Scientist: The target is the archaeal prefoldin subunit beta: MDLNLTPYLQEKLKQAQTIQQQLESVISQRYQFDLKVKEISKTLEELGKLEEGSGVFKSVGSILIPVKDVNLLKKELEEEKETLEVRIRTLEKQQKMLEDKYKEIQEEFSKAYGKGQSG

The starting nanobody, numbered sequentially along its chain, is: QVQLVESGGGLVQAGGSLRLSCAASGSILSFADVGWYRQAPGKQRELVAAILWFGPKYYADSVKGRFTLSRDNAKNTVYLQMNSLKPEDTAVYYCNVSGSNSYWGQGTQVTVSS

A model of the two together, with the target as the first chain:
Amino acid sequence: MDLNLTPYLQEKLKQAQTIQQQLESVISQRYQFDLKVKEISKTLEELGKLEEGSGVFKSVGSILIPVKDVNLLKKELEEEKETLEVRIRTLEKQQKMLEDKYKEIQEEFSKAYGKGQSG
Amino acid sequence: QVQLVESGGGLVQAGGSLRLSCAASGSILSFADVGWYRQAPGKQRELVAAILWFGPKYYADSVKGRFTLSRDNAKNTVYLQMNSLKPEDTAVYYCNVSGSNSYWGQGTQVTVSS
């Protein structure tokens, strides 16, 4: 398939390729942060079920260290969760902006080269 | 990391139909070229059908009029509807997503008996 790309469309193709890289990165980061938020939420749920005096341990490398202040641990986990949720919202906005820019370029190419442009 | 899962393969008699699916993690299928390839025993892998990132579709001459690509962006899935299947369509079918990186599925076996 030979596409005759004007200099304008060659630049737009380059922009689309850059946007693809950025979208892959943002989507991957959102996924990883969502997983971490779910892990923290599950941990907080399980900590809320513990009876007073139950032992809680955290893993540090290959060893388990007892947690002496479970309430402090809960507070720290809640703060981490809130921070991640802010990061997720920022990434959602970035993703939307990138998607909108990409769709504009898709439409330009569809008009120039698309057969049966209705899809 | 992007993950692709093909499904819909199987055994079918000549003249029958199958619908292959390629599901992706996330919305990557809307922003990349998506292709179906096949590889029969003892042969090189060949492109069967593709949908380009800006909309146009391509079909190999051997499948034109029988196979139809479609994309469902809401489900992050691309489909290959295969009609009027022939024994020579027997192969492992692979989904490929080609954007800034190239991703392949594990393949799904299609066997067409006479």

Colleague: Every structure and binding effect here is a computational prediction, not an experimental measurement.

Scientist: The first round is W53F/P56I, in the binder's CDR2. W53 lies against the target's L13, A16, Y102, I105, Q106 and F109, with a backbone hydrogen bond to Q106. P56 grazes the target's Y113 and G114. Does this make a weaker binder?

Colleague: Yes, it is predicted to be weaker, with no reliable placement on the target. Phenylalanine may be too small for that broad, mostly hydrophobic patch, though losing proline's rigidity could also matter. The starting design remains the baseline.

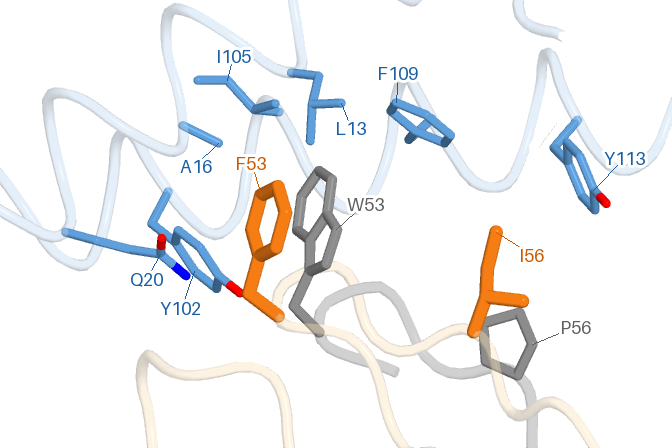
W53F/P56I near the target's L13, Y102 and F109, with old side chains gray, new ones orange and target residues blue. Dashes in these pictures mark polar contacts in a single prediction; the description keeps to bonds found in a majority of the models.

Scientist: Next is F54L/Y103M. In CDR2, F54 rests against the target's L3 and F109. In CDR3, Y103 hydrogen-bonds to the target's E24. Is binding up, down or flat?

Colleague: Down, in the prediction, and the binding mode is uncertain. Leucine gives up a flat aromatic face and methionine has no hydroxyl for the glutamate, so either could be responsible.

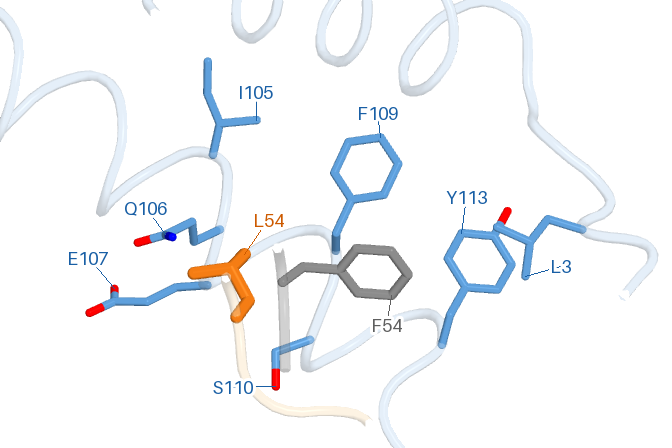
F54L laid onto the earlier design's pose, near the target's L3, F109 and Y113.

Scientist: I28V/F54I changes the same phenylalanine, along with CDR1's I28, which leans on the target's E24. Would you keep it or drop it?

Colleague: Drop it; predicted binding suffers, and no dependable complex emerges. Both replacements stay hydrophobic but shrink, which suggests that size and shape matter beyond greasiness.

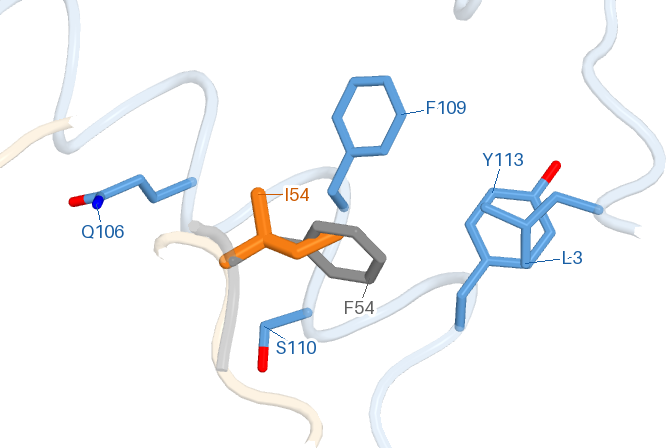
F54I laid onto the earlier design's pose, near the target's L3 and F109.

Scientist: In L29F/N101R, CDR1's L29 has no lasting target contact, while CDR3's N101 hydrogen-bonds to the target's E24. Is this one weaker?

Colleague: Yes, weaker as modelled, with its position unresolved. Arginine could complement glutamate's charge, but may be too long where asparagine fits. The bulkier F29 might also disturb its own loop.

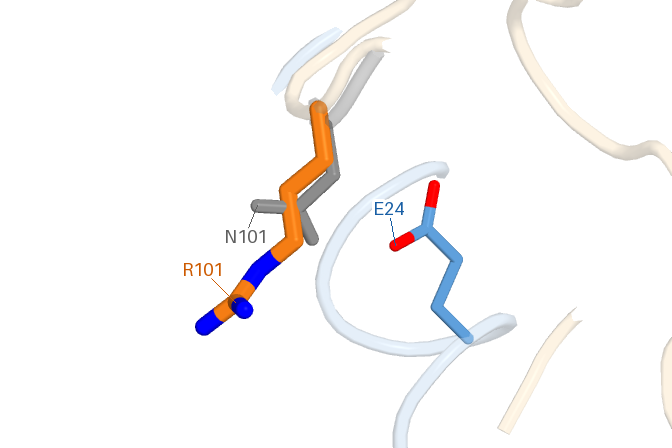
N101R laid onto the earlier design's pose, beside the target's E24.

Scientist: F31I/W53L replaces the tryptophan and CDR1's F31. F31 touches the target's L23, E99 and Y102, and its backbone hydrogen-bonds to Q20 and Y102. Which way does binding go?

Colleague: Computed binding goes down, without a trustworthy arrangement. Two aromatic rings' worth of contact around the target's Y102 may be too much to give up, but I can't divide the blame between the edits.

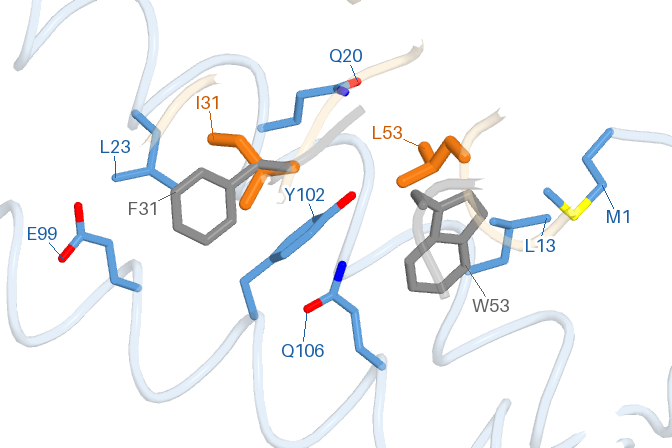
F31I/W53L near the target's L13, L23, Y102 and Q106.

Scientist: W53Y/S100G puts another ring at 53 and trims CDR3's S100, which touches the target's Q21 and hydrogen-bonds to E24. Keep or drop?

Colleague: Drop it; binding is expected to suffer, and the docking is unclear. Tyrosine is smaller than tryptophan and brings a hydroxyl to a largely nonpolar patch. Glycine removes a side chain and may loosen CDR3.

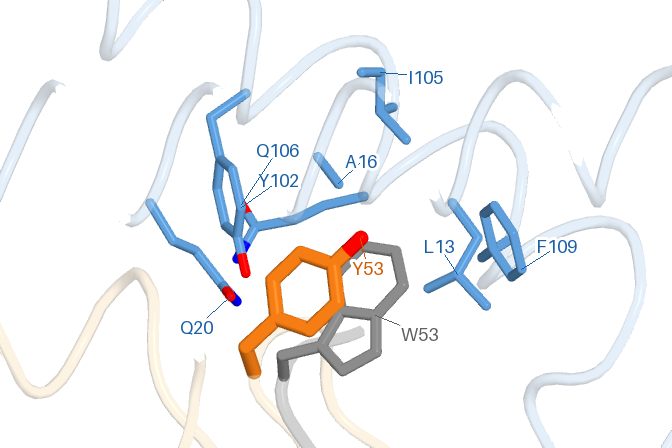
W53Y laid onto the earlier design's pose, near the target's L13, Y102 and F109.

Scientist: Y58N/S100A changes that serine too, plus CDR2's Y58, which has no regular target contact. Does it weaken the binder?

Colleague: Not weaker; it is predicted to be stronger, and becomes the baseline. A100 sits against the target's Q20 and Q21 and hydrogen-bonds to E24 through its backbone, so the serine hydroxyl seems dispensable. The binder's Y103 now also presses against E24. N58 makes no steady contact, though it could help indirectly.

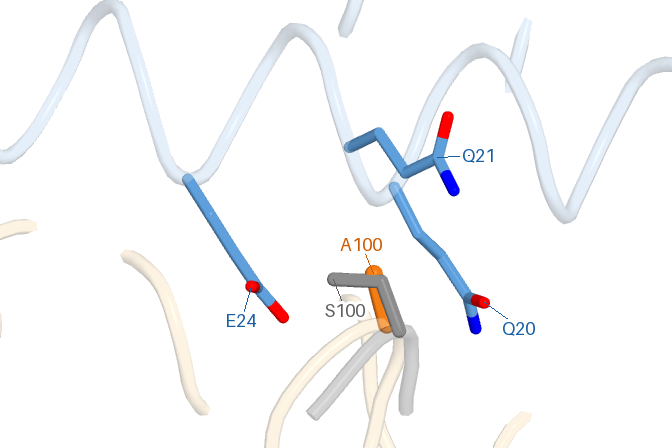
S100A beside the target's Q20, Q21 and E24.

Scientist: G55T/G99Y replaces two glycines. CDR2's G55 has no consistent target contact, and CDR3's G99 just brushes the target's Q20 and E24. Up, down or flat?

Colleague: Sharply down in the prediction, with no settled fit. Glycine permits backbone angles that other residues resist, and the loop at 55 may need them. Tyrosine could also be too bulky at 99.

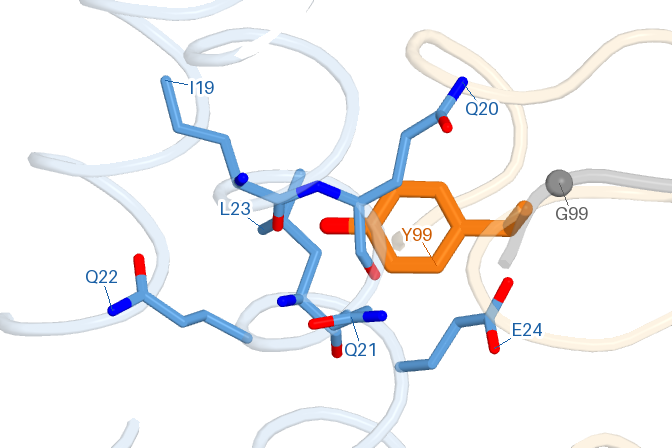
G99Y laid onto the earlier design's pose, near the target's Q20, L23 and E24.

Scientist: What about G55F/N101R? In this baseline, N101 hydrogen-bonds to the target's E24 through both backbone and side chain. Would you keep it?

Colleague: Drop it; modelled binding suffers badly, and the placement is unreliable. Both edits revisit positions changed in earlier losses, so loop strain at 55 and a poor arginine fit both remain plausible.

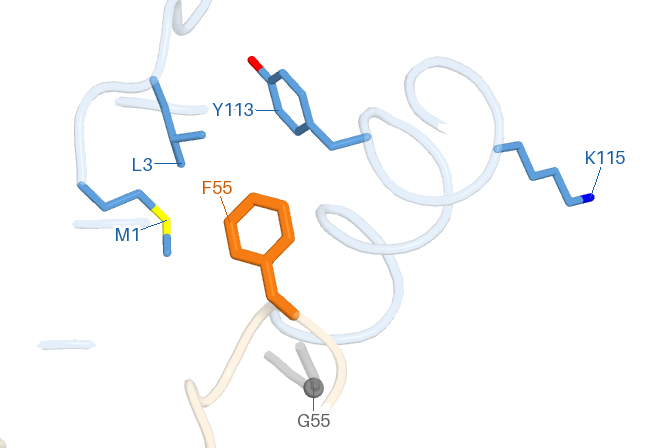
G55F near the target's M1, L3, Y113 and K115.

Scientist: S27K/G55A adds just a methyl at 55 and replaces CDR1's S27, which skims the target's I27, Q95 and E99. Is the result weaker?

Colleague: Yes, far weaker by prediction, with no convincing bound structure. Even alanine may strain the loop at 55, although the long lysine could be the problem despite the glutamate nearby.

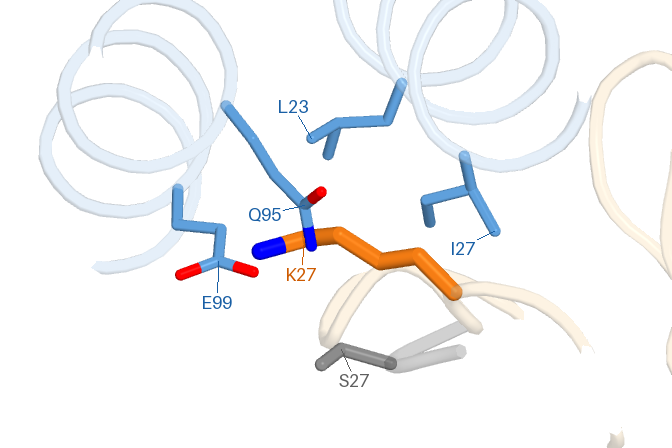
S27K laid onto the earlier design's pose, near the target's I27, Q95 and E99.

Scientist: F54G/G99Q removes the ring lying against the target's F109 and puts a polar side chain at 99, near the target's Q20 and E24. Where does binding go?

Colleague: Far down, as computed, and the complex is poorly defined. Losing the aromatic contact is a likely cost, which leaves glutamine's own effect unknown.

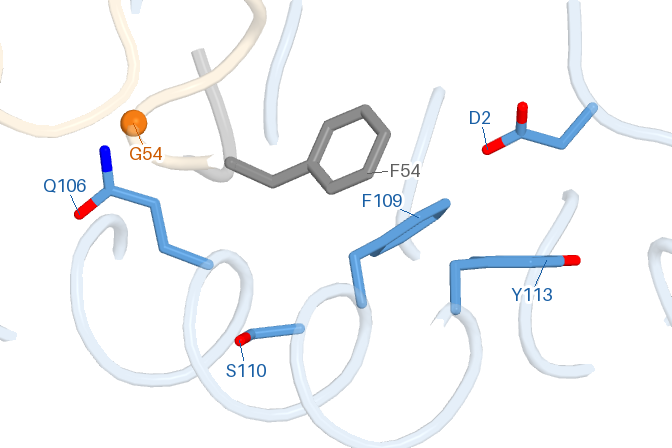
F54G laid onto the earlier design's pose, near the target's Q106, F109 and Y113.

Scientist: S27T/G99L changes the lightly engaged serine in CDR1 and that same CDR3 glycine. Keep or drop?

Colleague: Keep it; predicted binding improves greatly, making this the baseline. L99 reaches the target's A16, Q17, Q20 and Y102, probably filling space that glycine left empty. T27 touches and hydrogen-bonds to the target's E24, so either edit may contribute. Neighbouring contacts rearrange too: the binder's F31 gains the target's Q106 but loses its hydrogen bond to Q20.

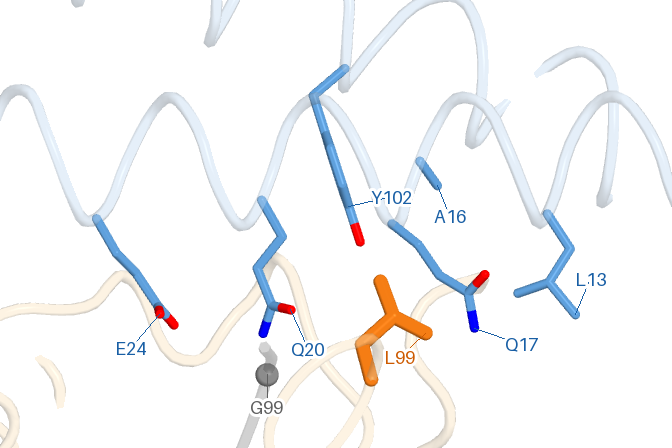
G99L among the target's A16, Q17, Q20 and Y102.

Scientist: G55F/L99G puts a ring on the noncontacting glycine and removes the leucine touching those four target residues. Does that weaken it?

Colleague: Yes, the predicted loss is large, and no clear binding mode remains. That fits a useful leucine, but every variant replacing G55 has also lost ground, so this doesn't isolate L99.

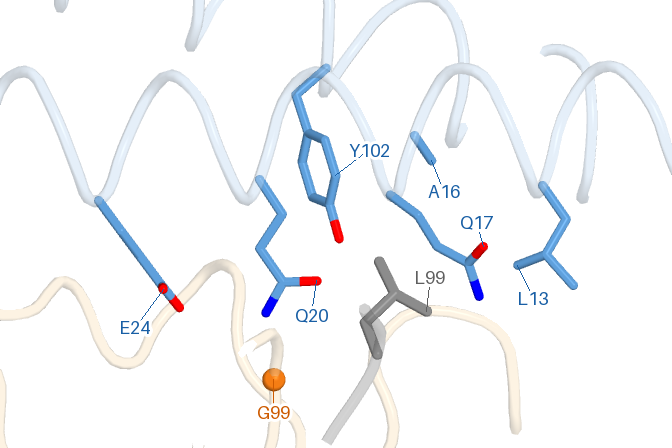
L99G near the target's A16, Q17, Q20 and Y102.

Scientist: S30T/D33P is entirely in CDR1. The backbone of S30 hydrogen-bonds to the target's Q106, while D33 has no stable target contact. Up, down or flat?

Colleague: Steeply down, in the model. T30 loses that bond, and P33 only grazes the target's Y102. The binder's F31 comes away from the target's L23 and Q106, and W53 from Y102. Proline's constraint or threonine's branching may reshape the loop and displace those residues.

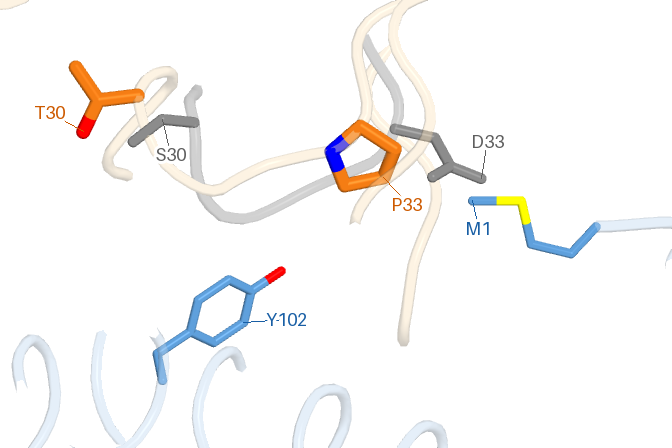
S30T/D33P near the target's M1 and Y102.

Scientist: In A32I/Y103N, CDR1's A32 lightly touches the target's Q20 and Y102, while the binder's Y103 both lies against and hydrogen-bonds to the target's E24. Is it one to keep?

Colleague: Drop it; expected binding suffers heavily. I32 gains contact with the target's Q20, but the binder's L99 loses A16, Q20 and Y102, and N103 no longer holds E24. Isoleucine may crowd out the leucine, and asparagine is probably too short to replace tyrosine.

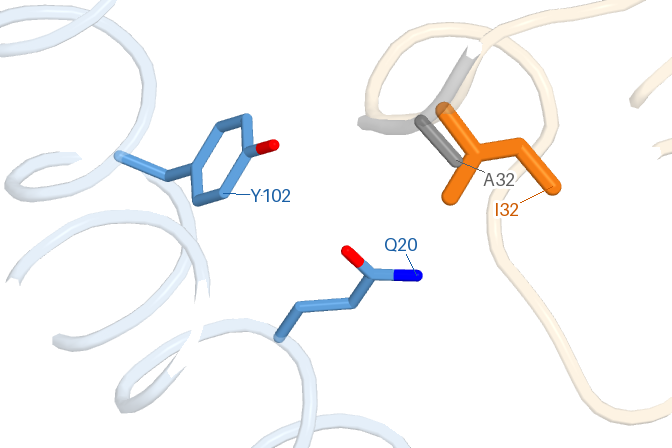
A32I beside the target's Q20 and Y102.

Scientist: W53F/F54L changes both CDR2 aromatics. W53 still covers its original patch, and F54 now meets the target's F109, S110 and Y113. Is this a weaker binder?

Colleague: Yes, much weaker in the prediction, with no credible docking. Shrinking both probably leaves too little surface against the target's helices, consistent with the earlier variants at these positions.

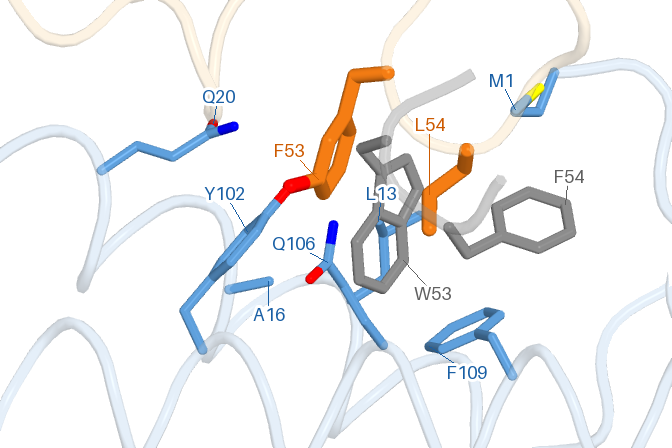
W53F/F54L near the target's L13, Y102, Q106 and F109.

Scientist: Then F31L/P56K. The binder's F31 touches the target's L23, E99, Y102, K103 and Q106, with a backbone hydrogen bond to Y102. P56 has no persistent contact here. Is binding up, down or flat?

Colleague: Up, by prediction, so this becomes the baseline. L31 keeps the target's L23, E99 and Y102, including the hydrogen bond, so a ring seems unnecessary there. K56 reaches the target's M1 and G114. The binder also shifts: its framework S25 touches and hydrogen-bonds to the target's Y31, and F54 gains Q106, while T27 loses E24. The benefit could come from either edit or from the repositioning.

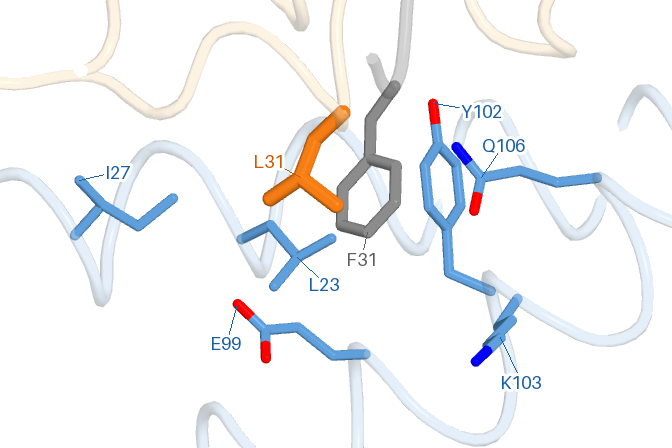
F31L near the target's L23, E99, Y102 and Q106.

Scientist: Which design is best overall?

Colleague: That one, carrying S27T/F31L/P56K/Y58N/G99L/S100A. It is predicted to bind far better than the start, with moderate confidence in the modelled interface. Its sequence is: QVQLVESGGGLVQAGGSLRLSCAASGTILSLADVGWYRQAPGKQRELVAAILWFGKKNYADSVKGRFTLSRDNAKNTVYLQMNSLKPEDTAVYYCNVSLANSYWGQGTQVTVSS

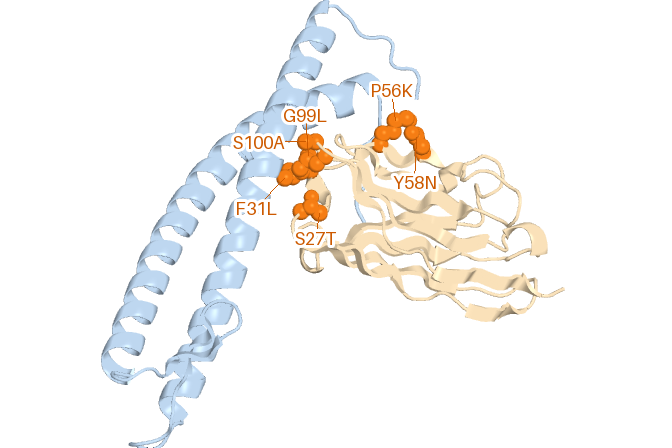
The whole final complex, with the target pale blue, the binder pale orange and side chains that differ from the start as orange spheres.

Scientist: So what does this target want from a binder?

Colleague: The predictions favor large aromatics in CDR2: tryptophan at 53 against the target's A16, Y102, I105 and F109, and phenylalanine at 54 against its L3, F109 and Y113. In CDR1, they favor serine at 30, whose backbone bonds to the target's Q106, and leucine at 31, beside its L23 and Y102.

CDR3 does best with leucine at 99 near the target's Q20, then a cluster around the target's E24: a small alanine at 100, and asparagine at 101 and tyrosine at 103 as hydrogen-bond partners. Lysine at 56 and serine at 25 extend the contact at the edges.

The predictions argue against shrinking binder residues 53 or 54, replacing G55, adding bulk at 32, or putting proline at 33, arginine at 101 or methionine or asparagine at 103. Because all the edits come in pairs, these preferences are inferences, best supported where losses recur, at 53, 54 and 55.